Target, a bacterial acyl carrier protein: MTNSQDIAQRVRQVLAQQARLSHDALTLDDTADLYQAGMTSHASVNVMLALEAEFDVEFPDHMLTRAVFASISAITAAVARLTDA

Starting binder, a nanobody (VHH): QVQLVESGGGLVQAGGSLRLSCAASGFTFSIALMAWFRRAPGKEREFVAAIEWESGELFYTDSVKGRFTISRDHAKNTVSLQMNSLRPEDTAVYYCATIIEDTGRLYWGQGTRVTVSA

Modelled complex:
């Protein structure tokens, strides 16, 4: 079974490096809206690519939406689905 | 429905130039971002360049800085990529992508092949 706490922590590291947030990604609430925290459209593309590299996955096109990338918890859920295969 | 039409790919010798174009249509909402990605055979898709549509802020991956230039035509919803000083490692299928403000969904074009021969 995938460890969602491990996934969430790795997601936070990617966001800290890539998302250009106004807040520290390591301390941001898992449900906080990342776009409201300063993640731009370009930053979200970099986050997507870095997550694919970190978890060795490719997001299907239908997952490449604001809703999926809007929070640490939403990203973690999406990554968990892709790595659970 | 959102459509992206790429053009300008082809075969070129190392050191040469190509200009890619991409026109976006099929939506009524604003463009948030237009971008170029590439996928070389057997490799992951890689970010190449982007322009934030309203601000005009430009972004490039390090390997193309100083060689590639992204530009936009607001009136035509068109982005271009001028690729100079091409290297064999630039060989890839180049994909146009856009984020539209409605759902923030990323849409992809079908790709245009660029082959750079030694």
């Amino acid at each position: 079974m995938t460890n969602s706490q491990d996934i969430a922590q790795r997601v936070r590291q990617v966001l800290a490096q890539q998302a250009r947030l106004s807040h520290d990604a390591l301390t941001l609430d898992d449900t906080a809206d990342l776009y409201q925290a300063g993640m731009t459209s370009h930053a979200s593309v970099n986050v997507m690519l870095a997550l694919e590299a970190e978890f060795d996955v490719e997001f299907p096109d239908h997952m490449l939406t604001r809703a999926v990338f809007a929070s640490i918890s939403a990203i973690t859920a999406a990554v968990a689905r892709l790595t659970d295969a | 429905q959102v459509q992206l039409v790429e053009s300008g790919g082809g075969l070129v010798q190392a050191g040469g130039s190509l200009r890619l174009s991409c026109a976006a249509s099929g939506f009524t909402f604003s463009i948030a971002l237009m971008a170029w990605f590439r996928r070389a055979p057997g490799k992951e898709r890689e970010f190449v360049a982007a322009i934030e549509w309203e601000s005009g802020e430009l972004f490039y991956t390090d390997s193309v800085k100083g060689r590639f230039t992204i530009s936009r035509d607001h009136a035509k919803n068109t982005v271009s990529l001028q690729m100079n000083s091409l290297r064999p490692e630039d060989t890839a299928v180049y994909y146009c992508a856009t984020i539209i403000e409605d759902t923030g969904r990323l849409y992809w074009g079908q790709g245009t092949r660029v082959t750079v021969s030694a």

The site lay across helices and adjoining loops of the target, with a hydrophobic patch (V45, M48, L49, L64) bordered by polar S41 and H42, acidic E52, D56 and E58, and the pair T65 and R66. Numbering is sequential along each chain, with no antibody scheme. All structures and outcomes here came from computation, and none from experiment.

In the starting model, binder framework residue F37 covered much of the patch, while R39 and R45 formed salt bridges with target E58 and E52. Binder L33, F47 and F59 gathered around target H42, and the CDR3 backbone hydrogen-bonded to the backbone of target L64 and R66. This design was the first parent sequence, meaning the best so far, on which each round was built and against which it was judged.

Round 1 made the binder changes F59Y and L106V, and predicted binding was far weaker. Binder F59 had rested against target H42, and L106 had met target L64 through both packing and a backbone hydrogen bond. The variant could not be placed reliably, so the effects of the added hydroxyl and the shorter side chain could not be told apart.

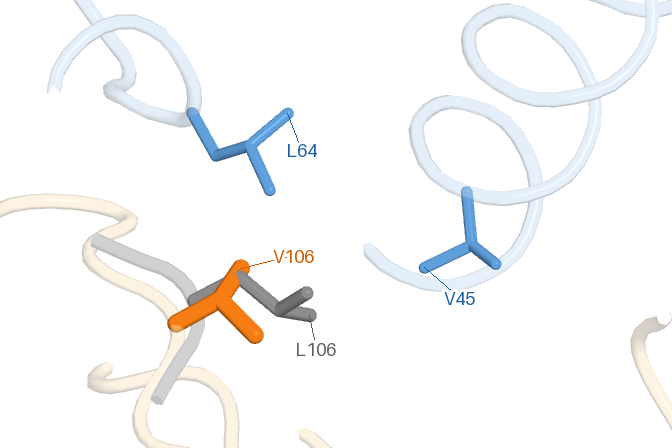
Binder change L106V near target V45 and L64, with the old side chain in gray, the new one in orange and target residues in blue. Throughout, dashed lines are the polar contacts of just the one model drawn; the text goes by what most predictions agree on, which may be fewer bonds.

Round 2 combined E52L, F59L and R105F, leaving the nanobody much less likely to bind, by the model. No dependable arrangement emerged. The changes removed the binder E52 carboxylate that had bonded to the backbone of target H42, the ring lying against that histidine, and the arginine beside target T65. Any of these could have mattered.

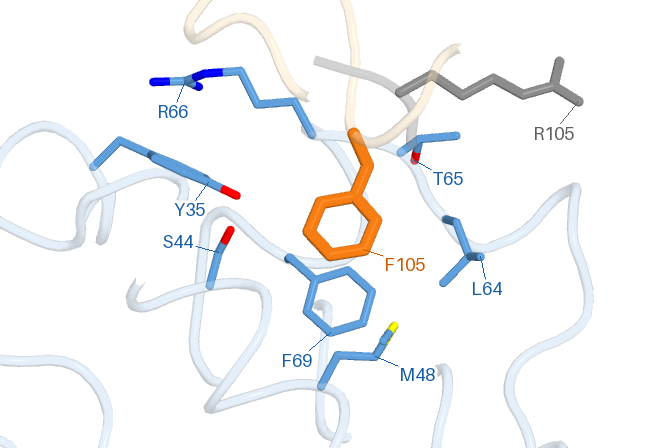
Binder change R105F among target residues including M48, L64, T65 and R66.

With A32R and L33V in round 3, predicted binding was weaker. Binder R32 only grazed target S41, as alanine had, while V33 kept S41 but no longer reached H42. Some new packing appeared against target H42 and V45, and binder E44 no longer sat near target D56, but both framework salt bridges were lost. The gains apparently did not cover the losses.

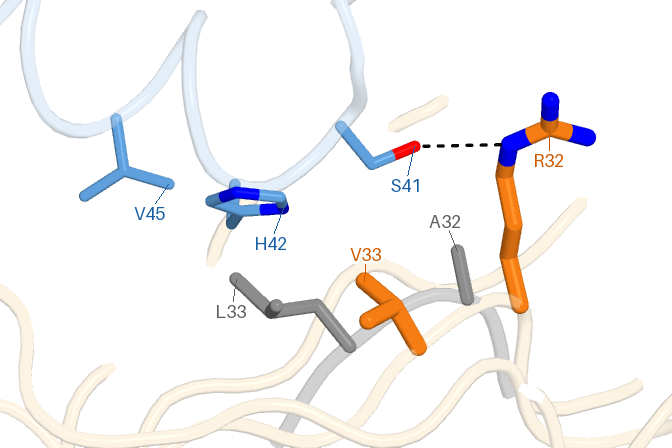
Binder changes L33V and A32R with target S41, H42 and V45.

Round 4 introduced E57K and G104M, which were predicted to destabilize the complex. Binder position 57 made no lasting contact in either form. M104 lay against target S41 and R66, where glycine had offered almost nothing, and binder E52 lost its hydrogen bond to target H42. These contacts gave no clear reason for the decline.

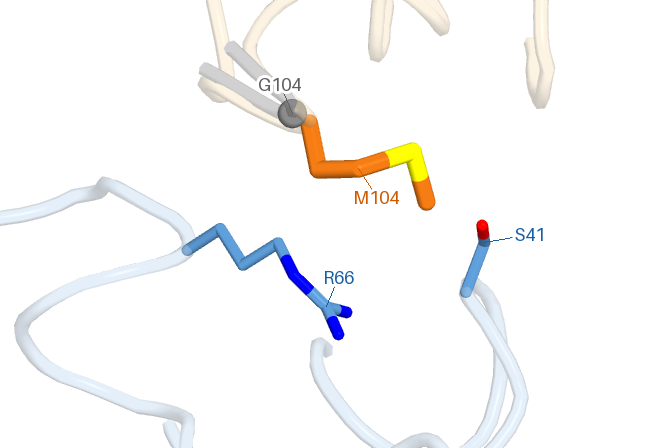
Binder change G104M with target S41 and R66.

G104D and L106D followed in round 5, and modelled binding was far weaker. The complex had no well-defined geometry. A likely cost was the replacement of a leucine next to target L64 with a carboxylate, which is expensive to strip of water, although D104 may also have contributed.

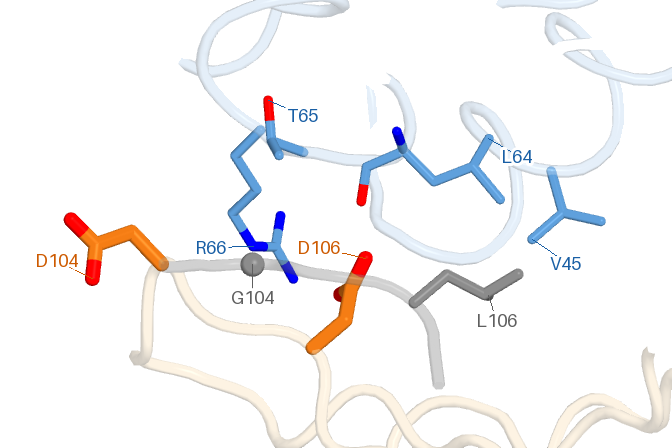
Binder changes L106D and G104D with target V45, L64, T65 and R66.

Round 6 tested A32Y, G104Q and R105K, and the model found binding much less likely. In the parent sequence, A32 and G104 had only skimmed the target, and R105 had leaned on target T65. Without a trustworthy structure for the variant, the loss could not be traced to one change.

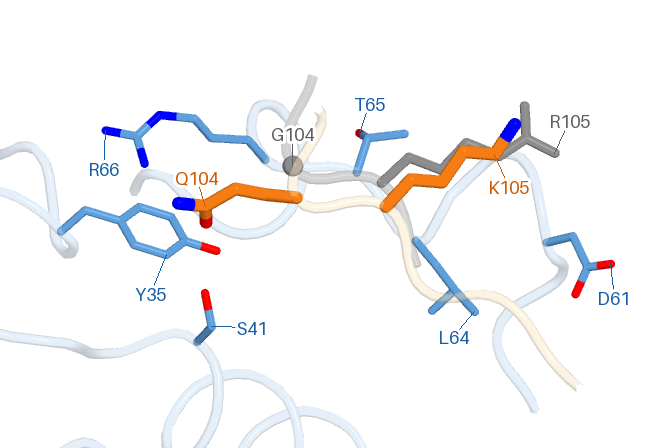
Binder changes G104Q and R105K with target residues including Y35, S41, T65 and R66.

Round 7 tested F29G, G104Q and L106Y, and predicted binding was far stronger. Binder Y106 kept the backbone hydrogen bond to target L64 and spread its ring over V45, M48 and L64. Q104 settled against target Y35 and R66 and hydrogen-bonded to S41. Binder R45 also gained contact with target M48, while R105 left T65, and position 29 stayed off the interface.

Fuller cover of the hydrophobic patch, with an amide at its polar edge, plausibly explained the gain, though no change was isolated. G104Q had also appeared in round 6, so it did not guarantee a benefit. All three changes entered the parent sequence.

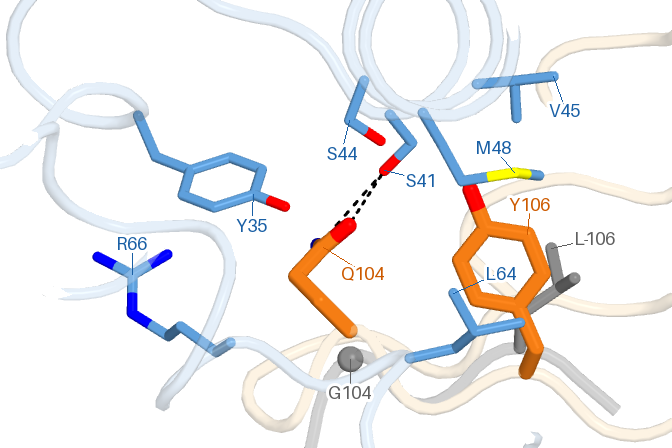
Binder changes L106Y and G104Q with target Y35, S41, S44, V45, M48, L64 and R66.

In round 8, L33N and Y106L were predicted to destabilize the complex severely. The model gave no reliable placement. Returning to leucine removed the ring that had spanned target V45, M48 and L64, while asparagine put a polar group where L33 had lain against target S41 and H42. Lost nonpolar packing was the likely cause.

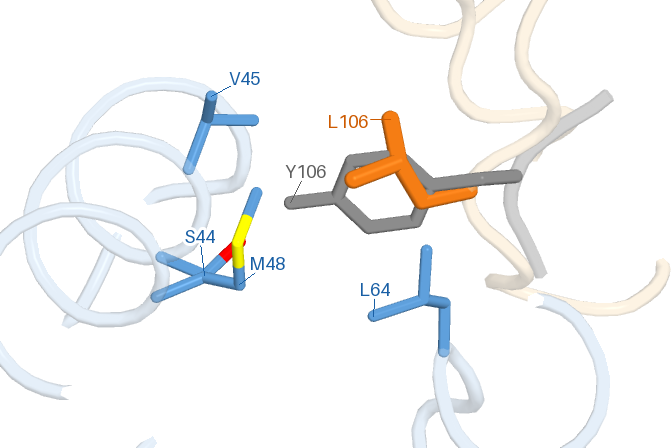
Binder change Y106L with target S44, V45, M48 and L64.

Round 9 brought L33D, A50F and F59Y, with far weaker computed binding. Binder D33 hydrogen-bonded to target S41, F50 reached S41 and H42, and Y59 stayed against H42. CDR3 added hydrogen bonds to target S44 and R66, but binder I99 left target S41 and binder E52 lost its bond to H42. The new hydrogen bonds evidently did not compensate, perhaps because a charge now occupied a leucine's place in the interface.

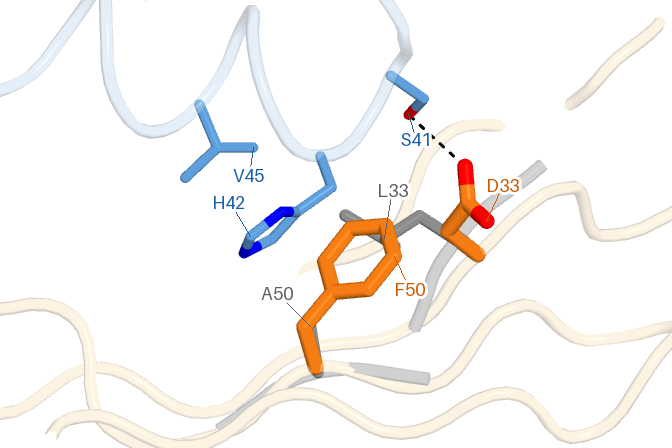
Binder changes L33D and A50F with target S41, H42 and V45.

E57K and D102E, in round 10, made the nanobody more likely to bind, by the model. The contacts did not explain it: binder K57 had no persistent partner, and E102 only brushed target R66, as aspartate had. Binder E52 lost its bond to target H42, which therefore looked dispensable. Less negative charge might have suited this acidic target, but E57K had also been part of the decline in round 4. Both changes were carried forward.

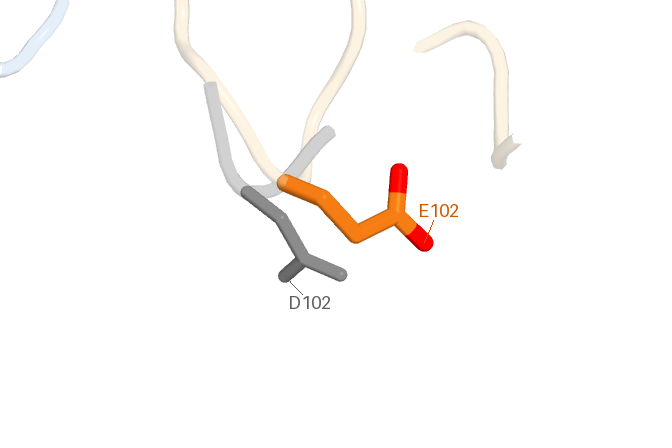
Binder change D102E, with no target residue near enough to draw.

Round 11 made M34R and I100E, which were predicted to stabilize the complex. Neither position held a steady contact before or after, so the interface offered no explanation. Position 34 usually points into a nanobody's core, which made the effect of an arginine on folding an open question. The pair joined the parent sequence.

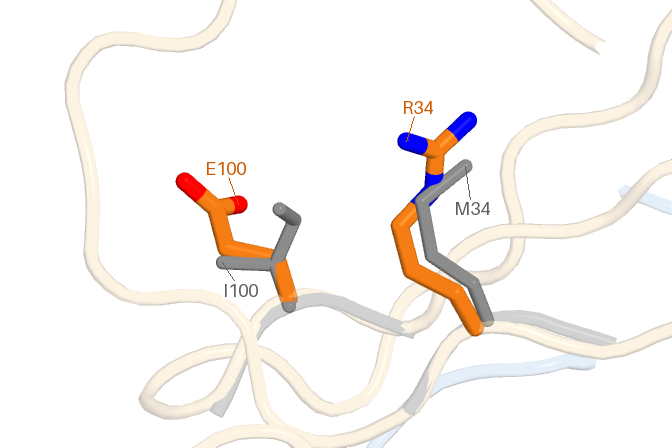
Binder changes M34R and I100E, with no target residue within drawing range.

After E102D and T103I in round 12, predicted binding was weaker. Binder I103 preserved the backbone hydrogen bond to target R66, D102 remained at the fringe of that arginine, and R105 regained target T65. No lost contact accounted for the result. Together with round 10, it hinted at a preference for glutamate at 102, though each comparison included a second change.

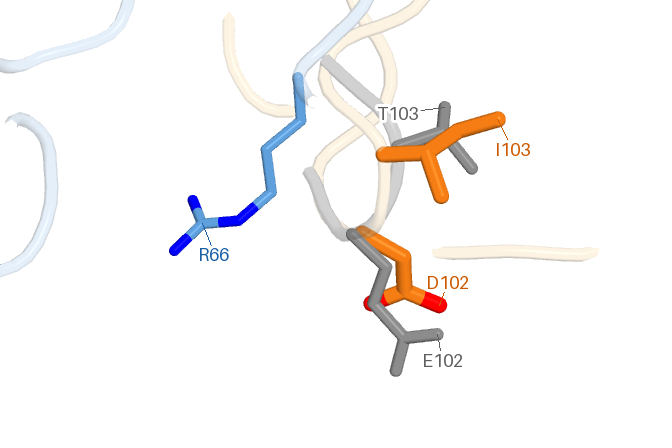
Binder changes T103I and E102D with target R66.

Round 13 paired A32Y with F59Y, and the modelled likelihood of binding fell. Binder Y59 still lay against target H42, but Y32 lacked even alanine's light touch on S41. Binder I99 also left S41, and target L64 lost both its backbone bond to Y106 and its contact with W108. This suggested that the CDR3 side of the interface had loosened indirectly.

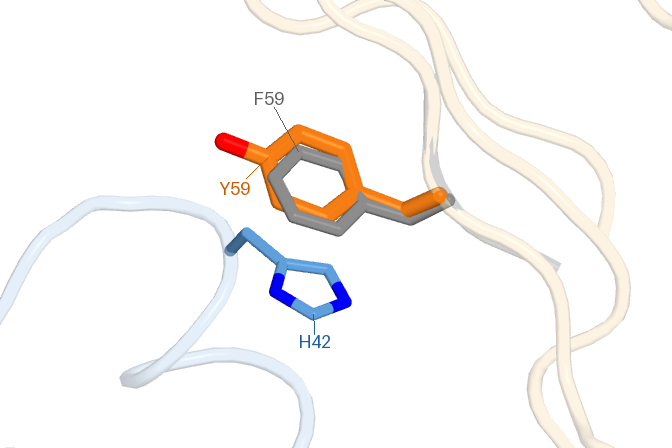
Binder change F59Y with target H42.

F59L, I99N and R105Y came in round 14, and predicted binding was much weaker. No convincing bound structure was found. The changes took the ring away from target H42 and a branched hydrocarbon away from S41, either of which could have eroded packing. Binder R105 had been peripheral, but a cost from tyrosine there could not be excluded.

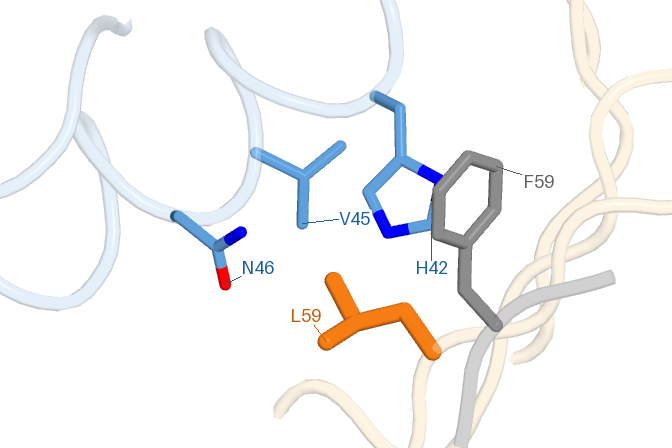
Binder change F59L with target H42, V45 and N46.

Round 15 introduced L33Y, F59N and Y106N, a set predicted to destabilize the complex greatly. The variant's position on the target was uncertain. Small amides had replaced the rings facing target H42 and the hydrophobic patch, and a bulky ring had replaced the leucine beside S41, so several packing sites were probably disturbed at once.

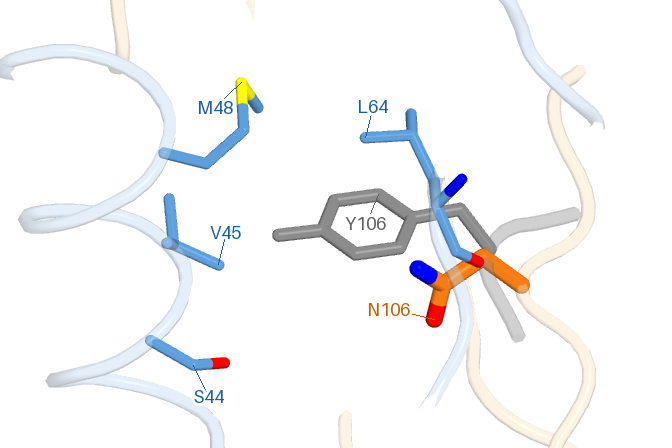
Binder change Y106N, with the variant laid onto the parent sequence's pose, beside target S44, V45, M48 and L64.

With E52L, I99H and Y106F in round 16, the nanobody was far less likely to bind, by the model. It had no settled placement. Binder E52 had by then only skirted target T40, whereas I99 had rested on S41 and Y106 on the hydrophobic patch. A poor fit of histidine at 99 was one possibility, but the changes could not be separated.

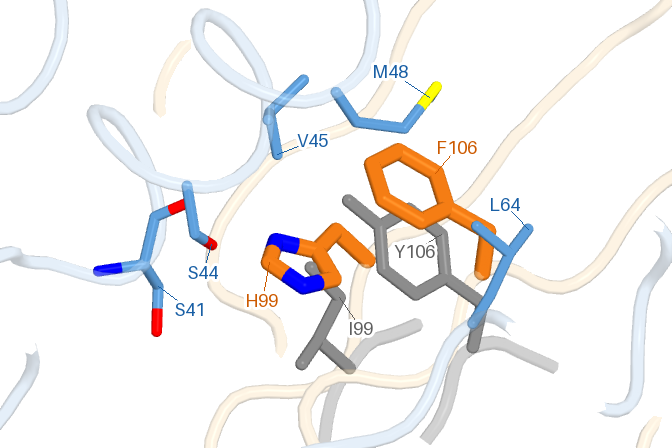
Binder changes Y106F and I99H with target S41, S44, V45, M48 and L64.

Round 17 tried F59H and T103Q, and predicted binding was essentially unchanged. Binder H59 kept a ring against target H42 and added a hydrogen bond to it, while I99 lost contact with S41. Q103 retained the bond to target R66, as expected for an interaction made by the backbone. Gain and loss may have cancelled, and the parent sequence was kept.

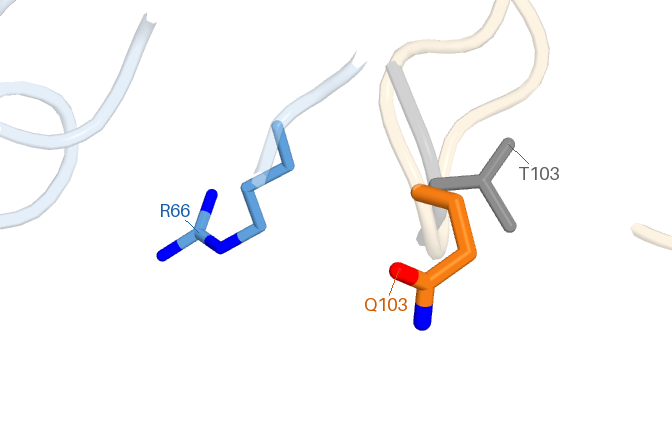
Binder change T103Q with target R66.

In round 18, E102Q and Y106F gave weaker predicted binding. Binder F106 kept tyrosine's contacts with target V45, M48 and L64, including the backbone bond, and Q102 stayed marginal to R66. Binder W108 lost a hydrogen bond to target D61, while R105 regained T65. The cost could have come from that lost bond, the missing hydroxyl or the removal of a negative charge near R66.

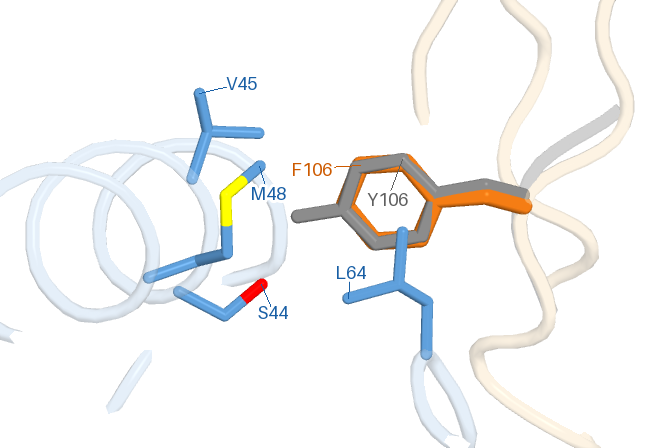
Binder change Y106F with target S44, V45, M48 and L64.

The best design was the parent sequence from round 11, carrying F29G, M34R, E57K, I100E, D102E, G104Q and L106Y. Its predicted binding was far stronger than that of the starting nanobody, and its interface was modelled with confidence.

Final binder: QVQLVESGGGLVQAGGSLRLSCAASGFTGSIALRAWFRRAPGKEREFVAAIEWESGKLFYTDSVKGRFTISRDHAKNTVSLQMNSLRPEDTAVYYCATIEEETQRYYWGQGTRVTVSA

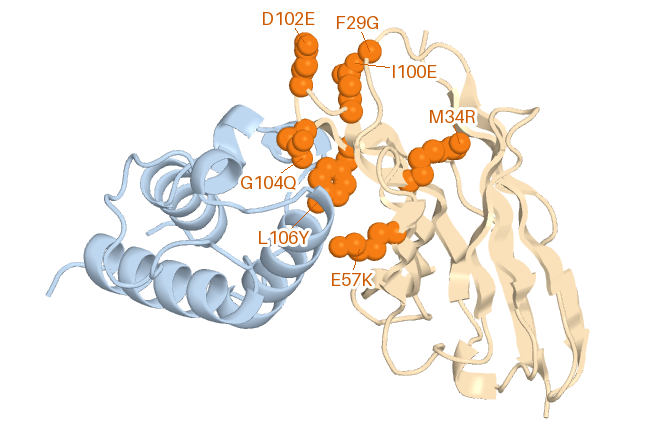
The whole final complex, with the target in pale blue, the binder in pale orange and side chains that differ from the start as orange spheres.

Against this target, the predictions favored a binder that covered the hydrophobic patch of V45, M48, L49 and L64 with aromatic side chains: F37, W108 and tyrosine at 106. At the polar edge, the best model used glutamine at 104 to reach target Y35, S41 and R66. Backbone hydrogen bonds from binder 103 and 106 held CDR3 along target R66 and L64. Binder R39 and R45 paired with target E58 and E52, although these arginines, like F37, F47 and W108, were never varied.

Around target S41 and H42, the predictions favored leucine at binder 33, isoleucine at 99 and rings at 47 and 59, with phenylalanine or apparently histidine serving at 59. They also leaned toward glutamate at 102, for reasons the contacts left unclear. They disfavored variants with aliphatic or small polar residues at 106, replacements for L33 or I99, or tyrosine, leucine or asparagine at 59. Because every change came with others, these preferences remained inferences, but the broad pattern favored keeping the nonpolar packing and adding polar contacts around its rim.